Fitting a nanobody to an anti-sigma factor antagonist

How do you grip a surface that is both greasy and positively charged? This mostly helical site on an anti-sigma factor antagonist from Micrococcales mixes leucines and valines with lysines and arginines. A binder has to cover the former without stranding the latter away from water or a polar partner.

The target sequence: MNLDVSTREVGDVTVVAIAGEVDVFSAPALRDEMNRVIAEGRTRLVADLTDVPFLDSTGLGVLVGRLKAVRQQQGELRLVIASDRLLRNFSITGLDKVFRIYPTADKALADLS

The starting nanobody: QVQLVQSGGGLVQAGGSLRLSCAASVRISSLLSIGWYRQAPGKQRELVADIILGDYYNYADSGKGRFTISRDNAKNTVYLQMNRLKPEDTAVYYCHAMYYSGGWKDAWGQGTQVTVSS

Co-folded model of the target and the binder:
Amino acid sequence: MNLDVSTREVGDVTVVAIAGEVDVFSAPALRDEMNRVIAEGRTRLVADLTDVPFLDSTGLGVLVGRLKAVRQQQGELRLVIASDRLLRNFSITGLDKVFRIYPTADKALADLS
Amino acid sequence: QVQLVQSGGGLVQAGGSLRLSCAASVRISSLLSIGWYRQAPGKQRELVADIILGDYYNYADSGKGRFTISRDNAKNTVYLQMNRLKPEDTAVYYCHAMYYSGGWKDAWGQGTQVTVSS
Repeated sequence: MNLDVSTREVGDVTVVAIAGEVDVFSAPALRDEMNRVIAEGRTRLVADLTDVPFLDSTGLGVLVGRLKAVRQQQGELRLVIASDRLLRNFSITGLDKVFRIYPTADKALADLS
Repeated sequence: QVQLVQSGGGLVQAGGSLRLSCAASVRISSLLSIGWYRQAPGKQRELVADIILGDYYNYADSGKGRFTISRDNAKNTVYLQMNRLKPEDTAVYYCHAMYYSGGWKDAWGQGTQVTVSS
């Protein structure tokens, strides 16, 4: 498994830290962990992609699907992206307009109330 | 604004099949997602299946292996094929689309009743 997905809790916010490539083979692991977190009633989320060097269309689909899931429960999903390469991927697809994107987890957490 | 017009639904015996249709007023490719939710009496609306970014097919566990979402881009239409129906599939089924237009927008179809008798 090239993907490591871990969680930590900061108050009522859950930070989902992702490390490794997200593609058709690894994306189910990300989806399943985020589903578990949401099923536990944790719907204020930060997905930290700082250590993700590559994210394909399957990975983007997982993130949009999880955004939809939390919005249905009046929650939110914010992203941490520091890589210019990954930010370009979001810009090309228009998903930089979809997600609130922060350069660090601290900034994403500070903007949550 | 995006309009969604549903057709299909009705009464069917357990083990039977139904196909739901949803015609969108815009190209499917212009939507962030399009798919199906359902709501049984006394329950919250739940995802059944959707197509995200025109490419990622997403299914809820409840219909896994029995339900298939598909599309006809020429008709701006998505379909939900429901096989081996069970009484617990009884619900109002709603087509839903999500899109960006100066902010996030949701469009919902009018709903169609699916009733599965035992």

Residues are numbered sequentially along each chain, not by an antibody scheme. Every structure and outcome here is computed, with effects judged from a modelled interface and not from experiment. Each mutant is made from, and compared with, the best design so far, called the working design.

What does D106Y in CDR3 do? The mutant is expected to be a much weaker binder. D106 forms a salt bridge with the target's R71, and tyrosine has no charge to offer in its place. No reliable pose emerges, so the lost pairing is a likely cause rather than a demonstrated one.

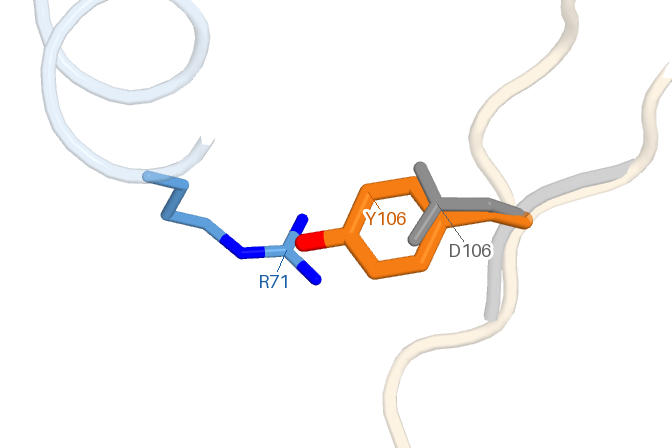
D106Y laid onto the earlier pose near the target's R71, with the old side chain gray, the new one orange and the target blue. Only one of the repeated predictions is pictured each time, with dashes for its possible hydrogen bonds; the discussion ignores those that don't recur across predictions.

How does L32I in CDR1 fare? It is predicted to be harmless, with no real gain. Leucine rests against the target's V64, whereas isoleucine only grazes V64 and V98. Small gains and losses elsewhere seem to cancel, and leucine stays.

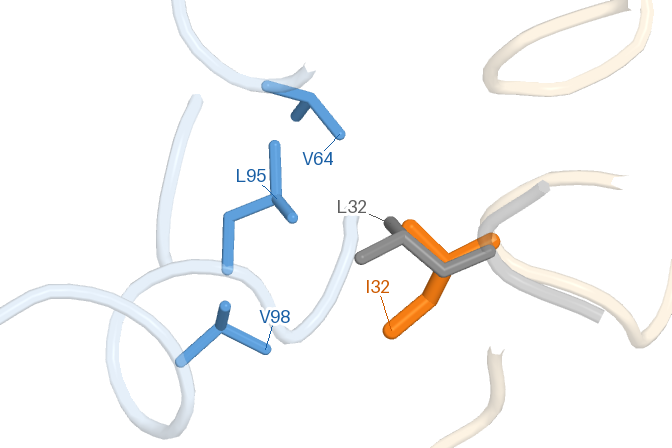
L32I with the target's V64, L95 and V98.

What about I52N in CDR2? The modelled interaction gets weaker. I52 lies against the target's V64, and a polar amide is probably a poor substitute beside that greasy side chain. The mutant cannot be placed reliably, so its contacts are unknown.

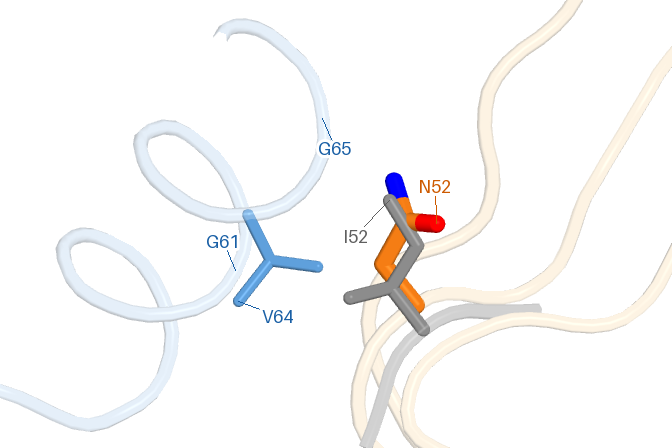
I52N with the target's G61, V64 and G65.

What happens when L32I is paired with I52P? The pair is predicted to be very harmful, and no dependable pose results. Both original residues touch the target's V64. Since L32I alone changes little, suspicion falls on the proline, which restricts the backbone and may distort CDR2.

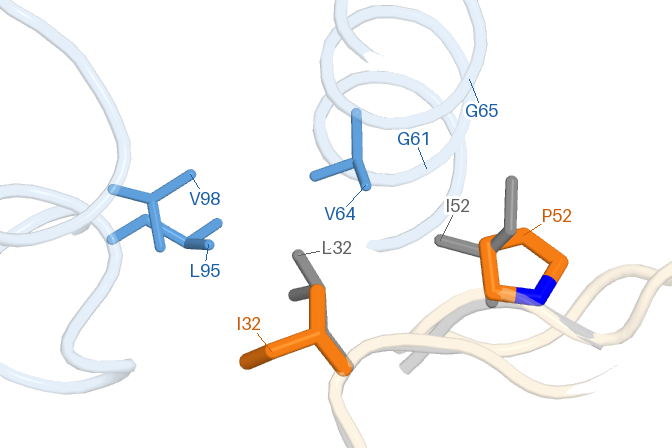
L32I and I52P laid onto the earlier pose, with the target's G61, V64, G65, L95 and V98.

How does the site respond to Y100R in CDR3? This mutant is expected to be a stronger binder, and it becomes the working design. Tyrosine leans on the target's K97, while arginine only brushes T93, G94 and V98. The binder's W104 also loses a hydrogen bond to the backbone of the target's V98, so the contacts do not explain the gain.

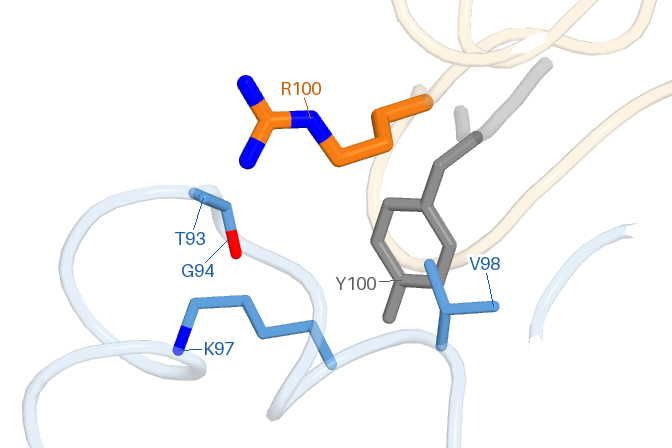
Y100R with the target's T93, G94, K97 and V98.

What does L32P do to this new design? The modelled interaction gets much weaker. Leucine here merely skims the target's L95 and V98, and proline actually settles against V98, although the binder's Y56 loses touch with the target's V62. That seems too little to explain the drop, and proline may instead strain CDR1.

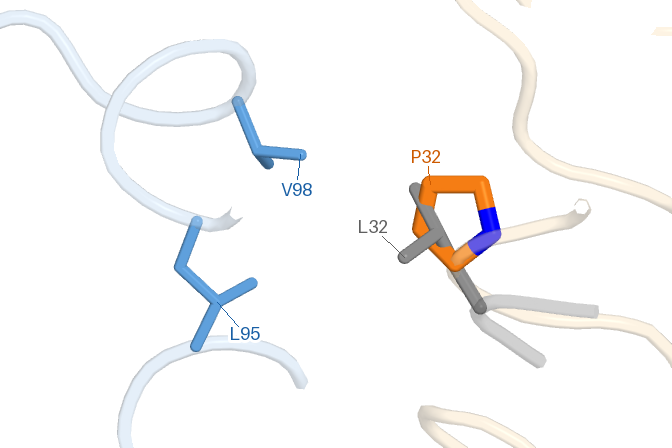
L32P with the target's L95 and V98.

And D50F with N58S, both in CDR2? Together they are predicted to be very harmful, leaving no trustworthy pose. D50 forms a salt bridge with the target's K68, while N58 hardly reaches R66. Replacing the lysine's charged partner with a bulky ring is the likelier culprit, but neither mutation is tested alone.

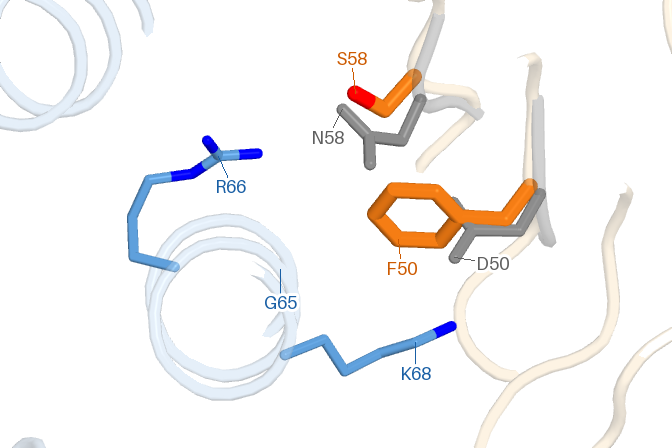
D50F and N58S laid onto the earlier pose, with the target's G65, R66 and K68.

What comes of W104Y in CDR3? It is predicted to be helpful and is carried forward. Tryptophan lies against the target's R71. Tyrosine keeps that contact, adds a hydrogen bond to R71 and also meets L67 and V98, so a smaller ring with a hydroxyl seems to suit this mixed patch. Elsewhere, the binder's L53 reaches the target's V64, and R100 hydrogen bonds to the backbone of the target's T93.

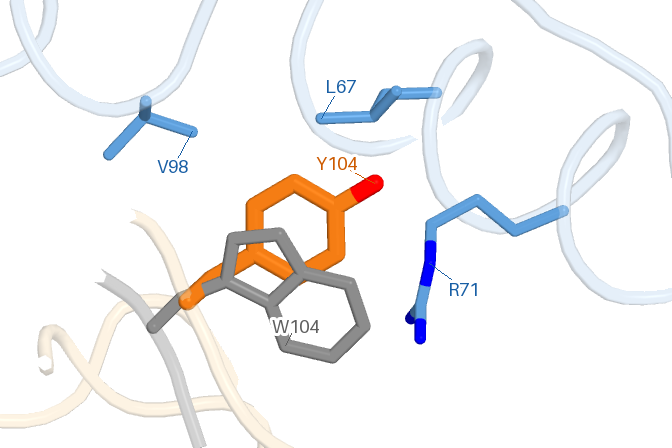
W104Y with the target's L67, R71 and V98.

How do L53P in CDR2 and G102D in CDR3 fare together? A much weaker binder is expected, with no reliable pose. L53 covers the target's L60, V64 and L95, whereas G102 just brushes K97. Proline could spoil that hydrophobic cover, or the loop could need its flexible glycine, and this mutant cannot separate the two.

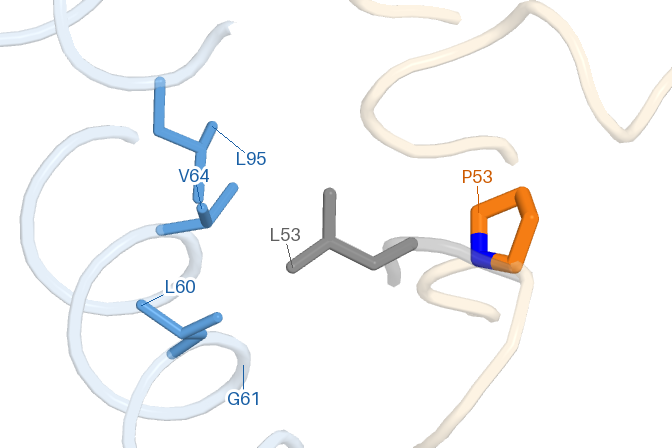
L53P laid onto the earlier pose, with the target's L60, G61, V64 and L95.

What if L32I is combined with N58D? The modelled interaction gets stronger, and both mutations join the working design. Where asparagine hardly touches the target's R66, aspartate forms salt bridges with R31 and R66. Position 32 trades firm contact with the target's V98 for light contact with V64 and V98. The binder's Y59 backbone gains a hydrogen bond to the target's R31 and framework Y37 meets Q72, though L53 leaves V64. The new charge pairing probably drives the gain, given that L32I was neutral earlier, but N58D is never tested alone.

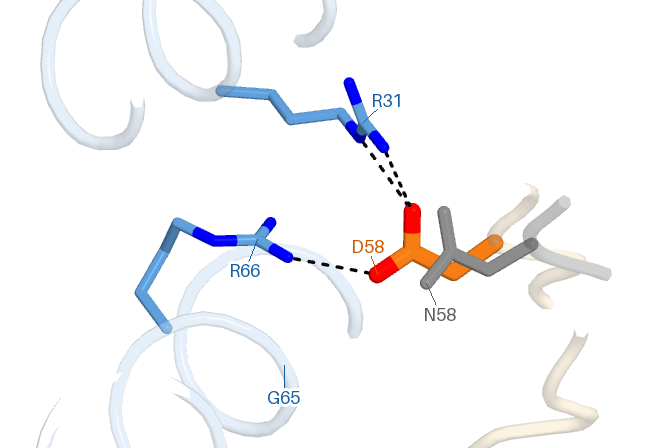
N58D with the target's R31, G65 and R66.

What follows from R100Y and Y104W, which restore the original CDR3? The reversal is predicted to be harmful. Y100 returns to the target's K97 in place of arginine's light touch on T93 and G94. W104 covers L67, R71 and V98 as tyrosine does, but lacks the hydrogen bond to R71. The result agrees with the earlier single mutants without showing how the cost divides.

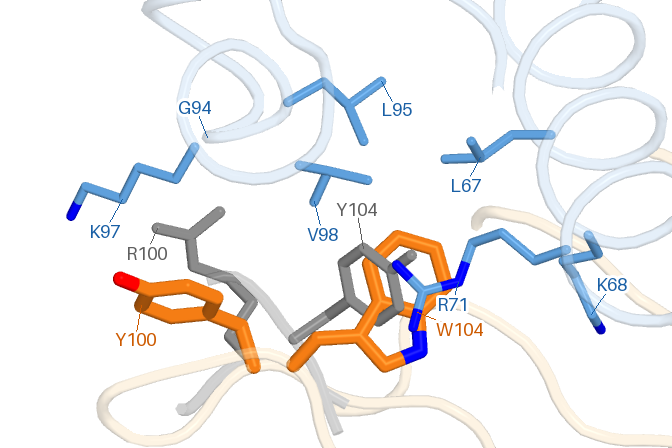
R100Y and Y104W with the target's L67, K68, R71, G94, L95, K97 and V98.

How does I52Y turn out? The mutant is expected to be a weaker binder. Tyrosine keeps isoleucine's contacts with the target's G61 and V64 and adds G65. The binder's I32 also settles onto V64, but Y37 loses the target's Q72. Perhaps the ring is too bulky to sit comfortably against this flat stretch of helix.

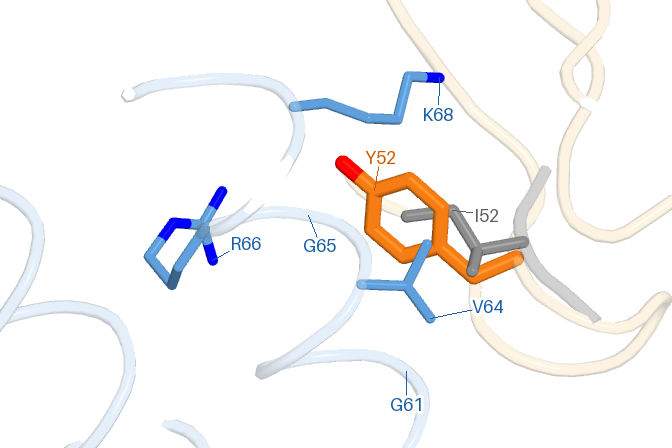
I52Y with the target's G61, V64, G65, R66 and K68.

What is the effect of I34M in CDR1? The modelled interaction is essentially unchanged. Neither side chain makes lasting contact with the target, and isoleucine stays.

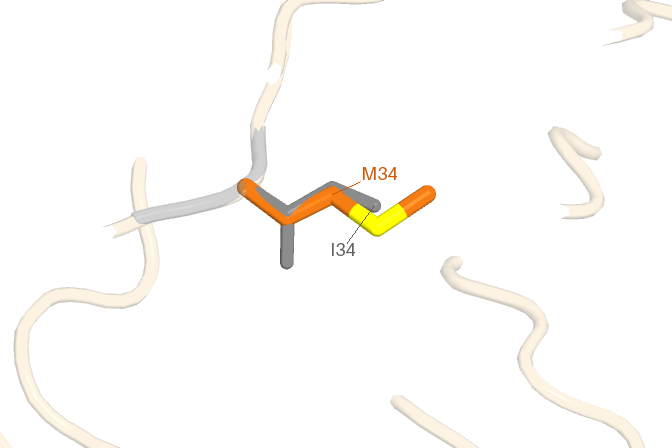
I34M, with no target residue close enough to draw.

What about Y56I in CDR2 with G103A in CDR3? The combination is predicted to be very harmful. Y56 lies across the target's T58, G61 and V62, but isoleucine meets S57 and L60 instead, and alanine loses glycine's faint contact with K97 and V98. The whole pose shifts. Despite some new contacts, the binder's Y37 and R45 let go of the target's Q72, and L53 leaves L60. Losing the broad ring may trigger this, though the alanine could contribute.

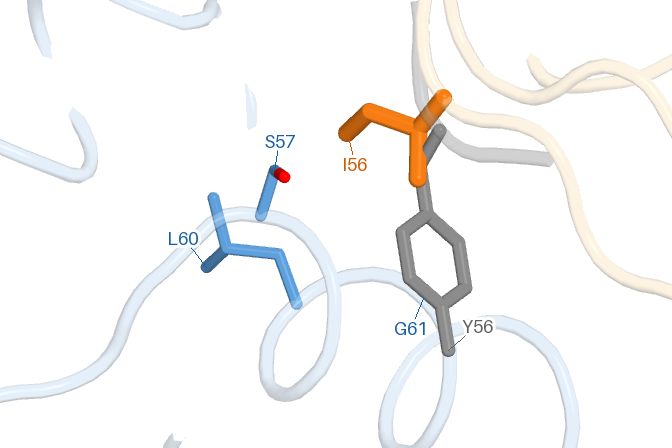
Y56I with the old binder laid onto the new pose, near the target's S57, L60 and G61.

What do I32L and S33D do in CDR1? The modelled interaction gets much weaker. Leucine again rests on the target's V98, and aspartate replaces serine's hydrogen bond to K68 with a salt bridge. Those contacts look favorable and do not explain the loss. Leucine was tolerated earlier, so one guess is that the new charge clashes with the binder's D50, which already pairs with that lysine.

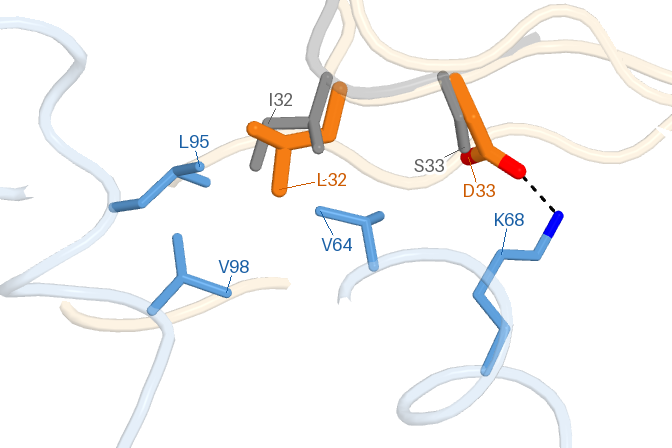
I32L and S33D with the target's V64, K68, L95 and V98.

Does I34V make a difference? It is predicted to be harmless but no help, and is not kept. Like isoleucine, valine has no steady contact with the target.

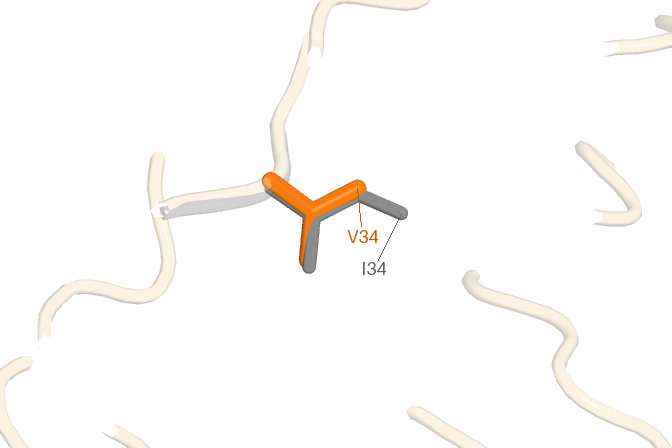
I34V, with no target residue close enough to draw.

The best design overall carries L32I, N58D, Y100R and W104Y. Its interface is modelled with confidence, and it is expected to be a much stronger binder than the starting nanobody.

The final sequence: QVQLVQSGGGLVQAGGSLRLSCAASVRISSLISIGWYRQAPGKQRELVADIILGDYYDYADSGKGRFTISRDNAKNTVYLQMNRLKPEDTAVYYCHAMYRSGGYKDAWGQGTQVTVSS

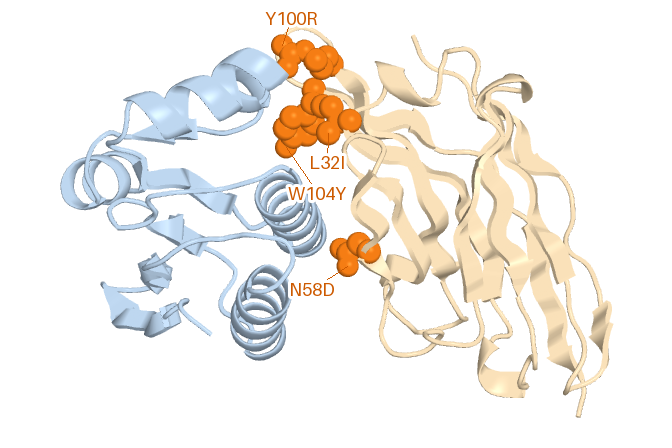
The final complex, with the target pale blue, the binder pale orange and side chains that differ from the start as orange spheres.

So what does this target want? The predictions favor acidic partners placed at its basic residues: binder D50 for K68, D106 for R71, and D58 for R31 and R66. Beside K68 they favor keeping the small, neutral S33 over adding another acid. On the target's hydrophobic face they favor aliphatic I52 against G61 and V64, L53 against L60 and L95, and the ring of Y56 across T58, G61 and V62. At binder position 104, tyrosine offers both packing and a hydrogen bond to the target's R71. Arginine is preferred to tyrosine at 100, for unclear reasons.

Binder position 32 accepts leucine or isoleucine, and 34 tolerates the hydrophobic swaps tried. The predictions argue against prolines in the contacting parts of CDR1 and CDR2, a polar amide or large ring at 52, and removing the acids that face the target's K68 and R71, although several of these warnings rest on paired mutations.